# Designing a minibinder against prophage minor tail protein Z

The target is minor tail protein Z (GPZ) from a prophage of Alphaproteobacteria, or possibly one domain of it. The site combines a largely hydrophobic surface between helices with the exposed edge of a β-strand. The 63-residue starting binder lays a helix across the former and pairs its second strand with the latter.

Target sequence: MNVIIRDLDQTRIHFEAAVARLGEQTATRAFNRALNSEGNKVRTQVRRALRQQTGAKAALINRETRSIRSTFSNLIYTIEARGDYLGLSHFSPRQFAYGVRAKPWGRWQRFDSAFLVGSLANNAFVREGSARLPIRKMFGPAIPKEMVQDATRDAFEAAQPDVLAEATRQIEQLLDV

Starting binder: MEITSEDSDEEIRKKLKEALTEFLEENFKVEVRPTYVEDDDGDDIDGVRILIEAPRIEDLEEE

Predicted complex (target, then binder):
């Protein structure tokens, strides 16, 4: 049987030697533990940045984001967000004679001619013309779009060195047993 | 990396730690992938995944 070496990188050769001495199951367990420990920390920082970036409450951010833990068989930790654009009801809307004020993206903004409708979850709307109908719903951010840009993107990219340092610690702990 | 018969158990563990750590540092990746997720009404809505991946041990065995 021939082994085809695609990468003559010394790091890969040393890694293969380490795996051969430790056993595949032990190395996989170390990686899995590191991914889940570090993934949880990244998720916490992403959620924190999302709250500040969107102005949405923690309960909403937590409901619209979830983690999928790494497993022995796939070694991938996933942070998943879902959701369309959020209505202004999530951003402290207040009714005034001229329109609505709300705080999407954490900043007070004025929405002229808008009105709140309590029976529609207290969201803000505007009339499209001079008639009473049709009306158009007004929106703030969308959590999935916000998660991959601006301060939230910076947060998970900036955490990468800390993730690797913590993964190193987890592997050391397993090797020292 | 070279492990010899002169290495103590502690030196061997240190060398193994360094090899695993260095490989992880070079092969951990963070990817962002768009996705579609069903909402409570069954309609597809926009979603996104951040994937934090370690190299699979099985991927070291070439065919």
């Amino acid at each position: 049987m021939n082994v085809i070496i695609r990468d003559l990188d010394q790091t890969r050769i040393h890694f293969e030697a380490a795996v051969a001495r430790l056993g595949e199951q032990t190395a996989t367990r170390a990686f899995n533990r590191a991914l889940n420990s570090e993934g949880n920390k990244v998720r916490t920082q992403v959620r924190r940045a999302l709250r500040q970036q969107t102005g949405a409450k923690a309960a909403l951010i937590n409901r619209e984001t979830r983690s999928i833990r790494s497993t022995f068989s796939n070694l991938i930790y996933t942070i998943e967000a879902r959701g369309d654009y959020l209505g202004l009801s999530h951003f402290s809307p207040r009714q005034f004679a001229y329109g609505v004020r709300a705080k999407p993206w954490g900043r007070w903004q004025r929405f002229d001619s808008a009105f709140l409708v309590g029976s529609l979850a207290n969201n803000a709307f505007v009339r499209e013309g001079s008639a009473r109908l049709p009306i158009r719903k007004m929106f703030g951010p969308a959590i999935p779009k916000e998660m991959v840009q601006d301060a939230t993107r910076d947060a998970f990219e900036a955490a990468q060195p800390d993730v690797l340092a913590e993964a190193t610690r987890q592997i050391e702990q397993l090797l020292d047993v | 990396m070279e492990i010899t018969s002169e290495d103590s158990d502690e030196e061997i563990r240190k060398k193994l730690k360094e090899a695993l750590t260095e490989f992880l540092e070079e092969n951990f990746k963070v990817e962002v992938r768009p996705t579609y997720v069903e909402d409570d009404d069954g309609d597809d809505i926009d979603g996104v995944r951040i994937l934090i991946e370690a190299p699979r041990i099985e991927d070291l065995e070439e065919e």

All structures and outcomes here are predictions, with no binding measurements behind them. Each design applies its edits to the binder of the best design so far and is compared with it.

## The binder's ends and the target's helical face

D40R+L51V+I57F ranks worse than the starting design and is set aside. Binder loop residue I57 lay among target F15, V19, E24, A27, T28 and F31, whereas phenylalanine keeps only V19, E24 and A27. The shorter V51 merely grazes the target strand, and R40 loses a faint contact with target R82. Lost packing is a plausible cause, though no single edit can be blamed.

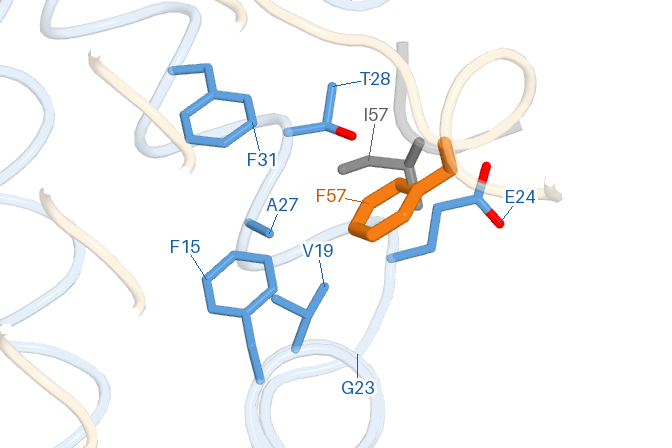
I57F near target F15, V19, A27 and F31, with the old side chain gray, the new one orange and target residues blue. In every panel, a dashed line is a polar contact in that particular model; the text counts only contacts that most of the models share.

S5P comes out ahead in the prediction and becomes the best design so far. Serine in the binder's N-terminal loop had no steady partner, while proline rests against target F15. Its nonpolar ring suits an aromatic neighbor and may also stiffen the loop.

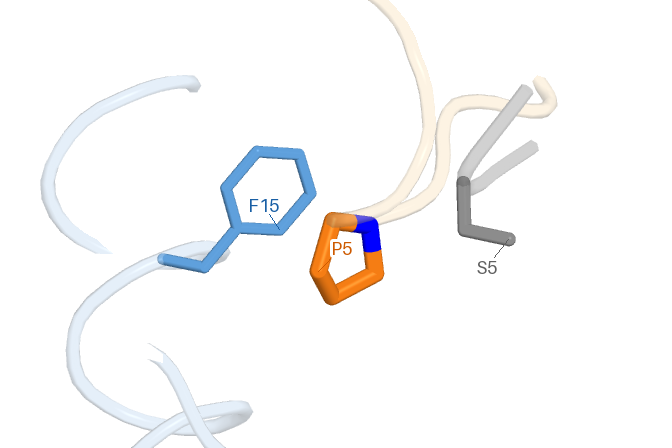
S5P beside target F15, with the old binder laid onto the new pose.

L24F+E63N is predicted to stabilize the complex, and both edits are kept. In the binder's helix, L24 touched target F31 and L164, and phenylalanine adds V163 and A167. The larger ring probably fills this hydrophobic space between helices more completely. Position 63 has no steady contact before or after, although its contribution is not isolated.

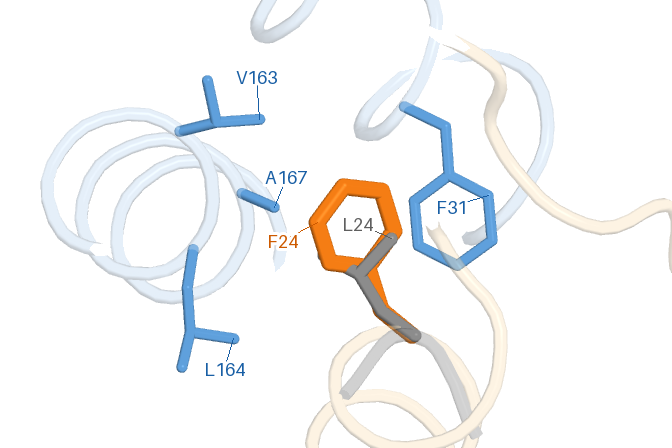
L24F among target F31, V163, L164 and A167.

## The binder's strands

V30M ranks about the same and is not retained. On the binder's first strand, methionine meets target F156 and Q160 just as valine did, so its extra length finds no new partner.

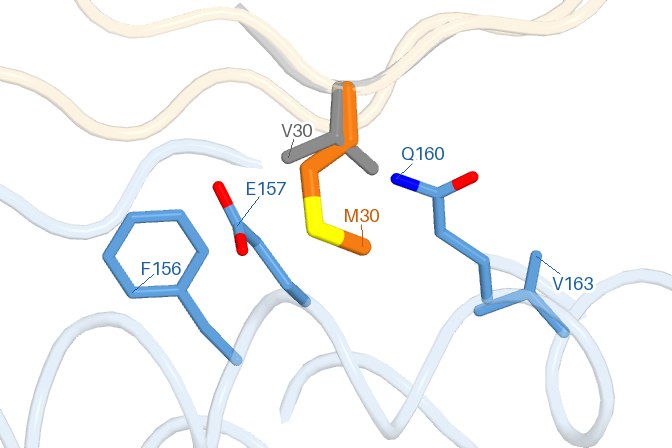
V30M near target F156, E157, Q160 and V163.

I45V leaves the prediction essentially unchanged and is also dropped. Isoleucine on the binder's second strand had no steady contact, whereas valine touches target G83 and D84. Binder E38 and D40 also form polar contacts with target R82, yet these additions bring no net advantage.

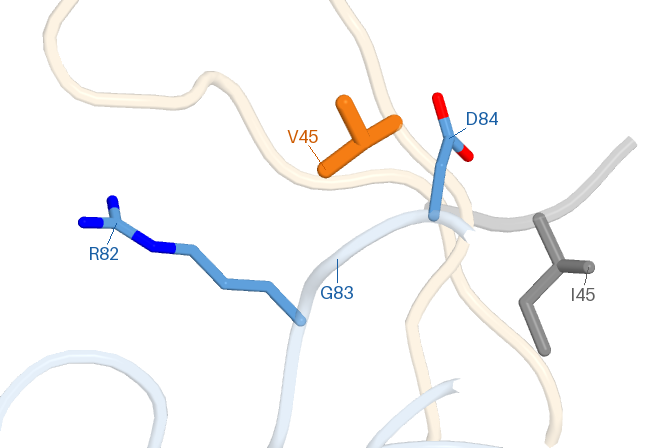
I45V near target R82, G83 and D84, with the old binder laid onto the new pose.

## The binder's helix and neighboring positions

R13S is a poorer predicted binder and is discarded. Arginine in the binder's helix lay against target L175, which serine scarcely reaches. Binder P5 and I12 also lose target F15, and I3 loses target V19. The long aliphatic stem of arginine may help seat this whole end of the binder.

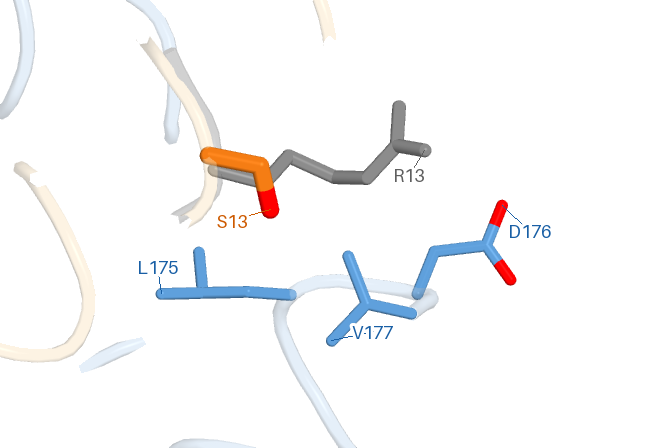
R13S beside target L175, D176 and V177.

F23L+V30L makes no clear difference to the ranking and is not kept. Binder helix residue F23 rested on target F31, which leucine only brushes, while L30 preserves the contacts with target F156 and Q160. Unless the effects cancel, both positions tolerate some variation in hydrophobic shape.

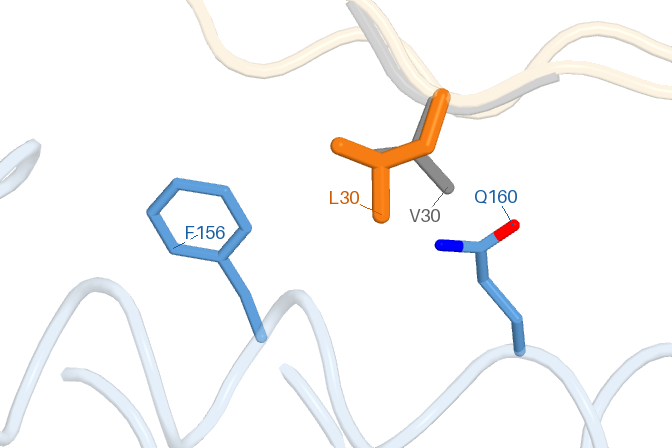
V30L beside target F156 and Q160.

F24M+E25R+R56H comes out far behind in the prediction and is rejected. Binder M24 retains target F31 and A167 and reaches I171, but gives up V163 and L164. R25 touches target L164 as glutamate did, while H56 loses the arginine's hydrogen bond to the backbone of target S73. This design alone cannot separate those effects.

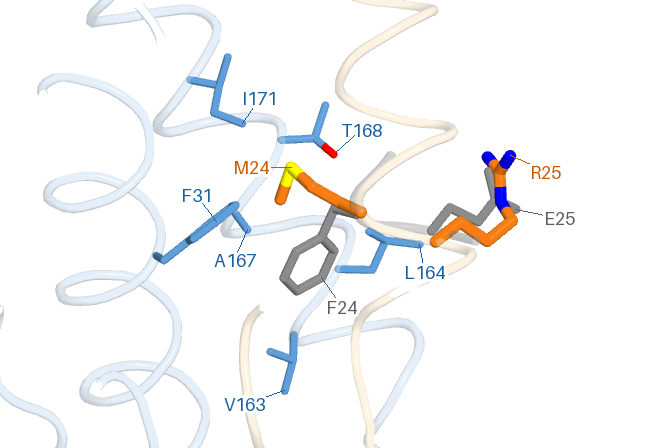
F24M+E25R near target F31, V163, L164, A167, T168 and I171.

P5L+F28L ranks level with the best design so far, which stands. Binder L5 keeps target F15 and adds T11, suggesting that a nonpolar contact here need not come from proline. In the loop after the binder's helix, L28 keeps target Q160 and V163 and gains a backbone hydrogen bond to Q160, but loses L164.

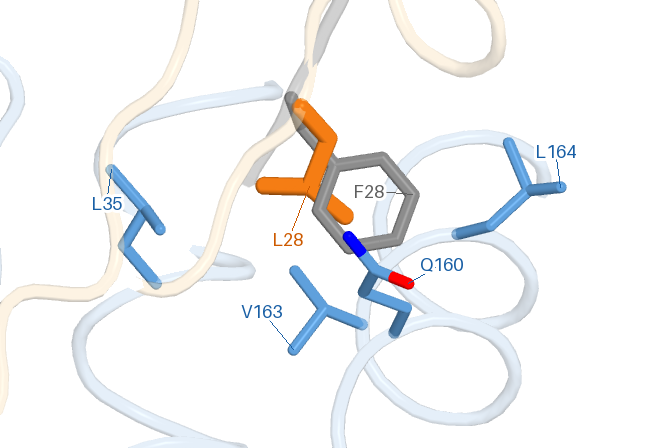
F28L near target L35, Q160, V163 and L164.

L16F+L51M is expected to be a much weaker binder and goes no further. Binder helix residue L16 fitted against target L22, G23 and L175, whereas phenylalanine touches A18 and L175. Binder I3 and P5 also leave target F15, perhaps because the bulky ring disturbs their seating. On the strand, M51 keeps target I76 but loses T78, so either edit could contribute.

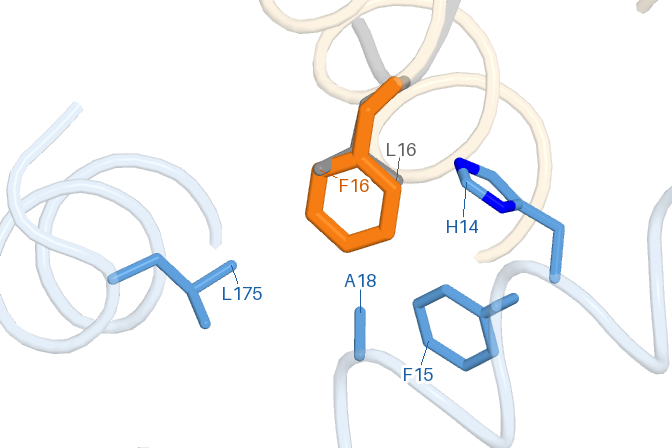
L16F near target H14, F15, A18 and L175, with the old binder laid onto the new pose.

F24M alone is predicted to destabilize the complex greatly and is discarded. Methionine touches target F31, L164 and T168 but loses V163 and A167, and the binder's N-terminal loop again leaves target F15 and V19. This edit could therefore account for the earlier large setback that included it. A flexible chain seems a poor substitute for the broad, rigid ring.

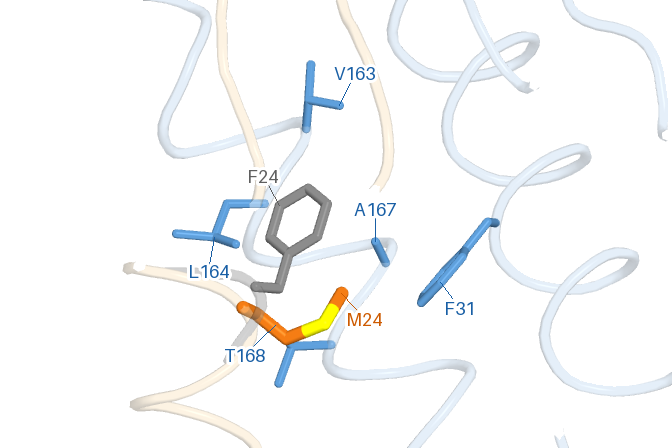
F24M among target F31, V163, L164, A167 and T168.

P5F+R13N ranks worse, and neither edit is kept. Binder F5 makes no steady contact where proline met target F15, so hydrophobicity alone does not secure that contact. N13 replaces packing against target L175 with a hydrogen bond to its backbone. As with serine, a short polar residue may serve less well than arginine, though the edit at position 5 confounds the comparison.

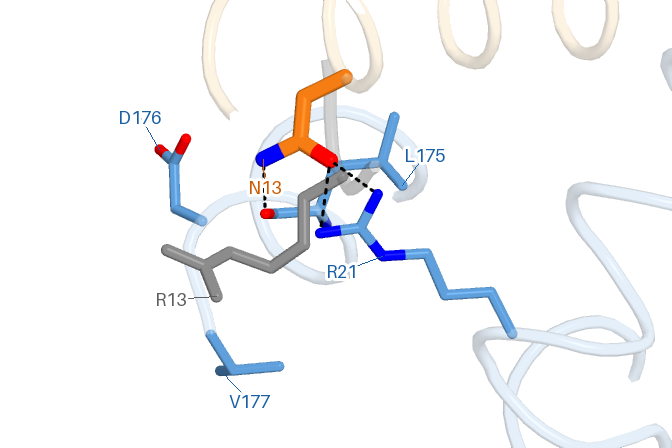
R13N near target R21, L175, D176 and V177.

## The strand pairing and its surroundings

T35R+R49H+I52G is a far poorer predicted binder and is abandoned. Binder I52 packed against target L35, V42, Y77 and V163 and shared a backbone hydrogen bond with Y77. Glycine has no side chain to bury, and it bonds to target L75 instead, in a different pose. Binder R35 takes over the salt bridge to target E80 from position 49, where histidine now hydrogen-bonds to target T78. Losing the hydrophobic anchor is a likely cause, but is not tested alone.

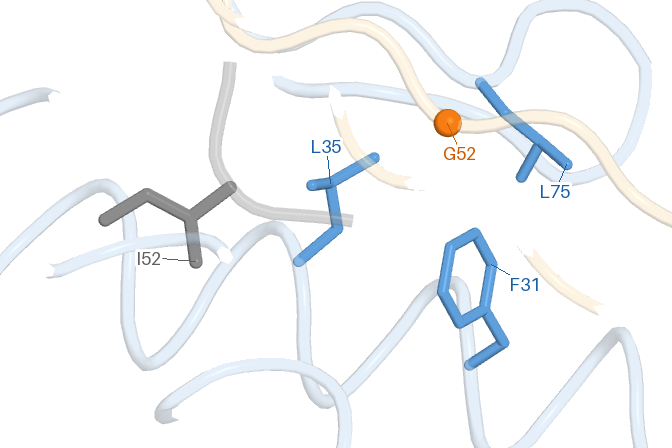
I52G near target F31, L35 and L75, with the old binder laid onto the new pose.

V48P ranks far worse and is dropped. Valine on the binder's second strand formed a backbone hydrogen bond with target A81 and packed against P144, M147 and V148. With proline, both the bond and the M147 contact disappear, and the pose shifts. Proline lacks an amide hydrogen and fits strand geometry poorly, which probably disrupts the pairing.

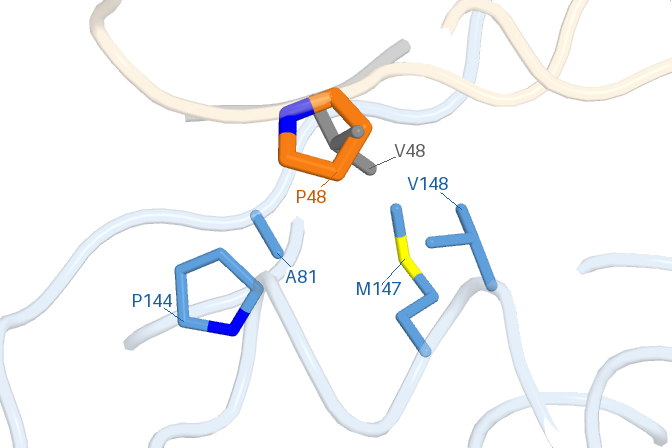
V48P beside target A81, P144, M147 and V148.

K17A+I50L+E62V is expected to be a stronger binder, and all its edits are carried forward. Binder L50 keeps the backbone bond to target I79 and the packing on M147 and F156, while adding side-chain contact with V46 and I79. Near the binder's C-terminus, V62 meets target V19 where glutamate had no steady partner. In the helix, A17 sacrifices packing and a salt bridge to target E172. The new nonpolar contacts may outweigh that loss, but the credit belongs to the combination.

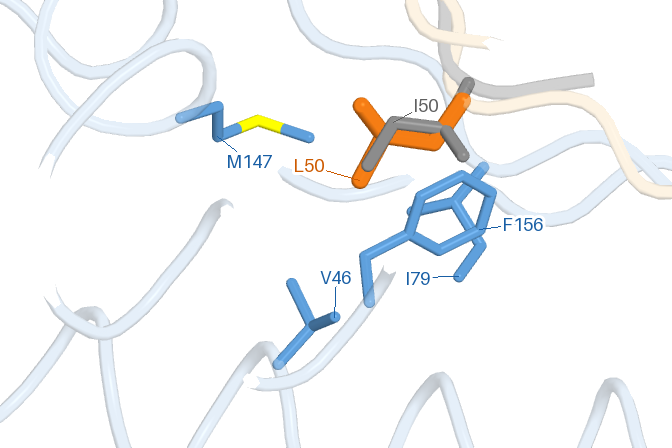
I50L among target V46, I79, M147 and F156.

D46Y+A54V+P55D comes out behind in the prediction and is not adopted. Binder Y46 keeps the backbone bond to target G83 and adds contacts with P144 and K145, but the salt bridge from binder D44 to K145 disappears. In the loop after the strand, V54 loses target L35, and D55 barely reaches target F31, on which proline rested. A carboxylate beside this hydrophobic patch may be costly, although the edits are not separated.

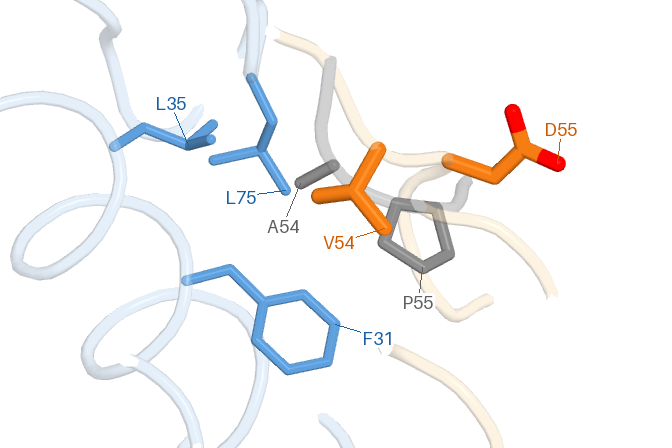
A54V+P55D near target F31, L35 and L75.

## What the target asks of a binder

The best design overall carries S5P+K17A+L24F+I50L+E62V+E63N. It ranks far better than the start, and its interface is predicted with confidence.

Final binder: MEITPEDSDEEIRKKLAEALTEFFEENFKVEVRPTYVEDDDGDDIDGVRLLIEAPRIEDLEVN

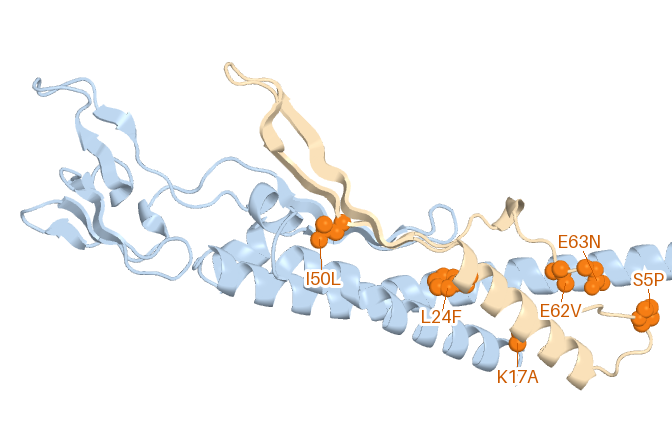
The final complex, with the target pale blue, the binder pale orange and side chains that differ from the start as orange spheres.

The predictions favor an unbroken binder strand paired with the backbone of target Y77, I79, A81 and G83. Its hydrophobic side chains, V48, L50 and I52, together cover target L35, V46, M147, F156 and V163. On the binder's helix, they favor phenylalanine at position 24, between target F31 and V163, and the long arginine at 13, against target L175. Proline at binder position 5 suits target F15, and leucine appears tolerated there. Binder position 30 accepts several aliphatic residues.

The clearest changes to avoid are proline at binder position 48, methionine at 24 and serine at 13. Evidence from combined edits also cautions against glycine at 52, phenylalanine at 5, 16 or 57, and aspartate at 55. Overall, the predictions favor nonpolar side chains of the appropriate shape on an intact strand pairing, rather than added bulk or additional polar contacts at the rim.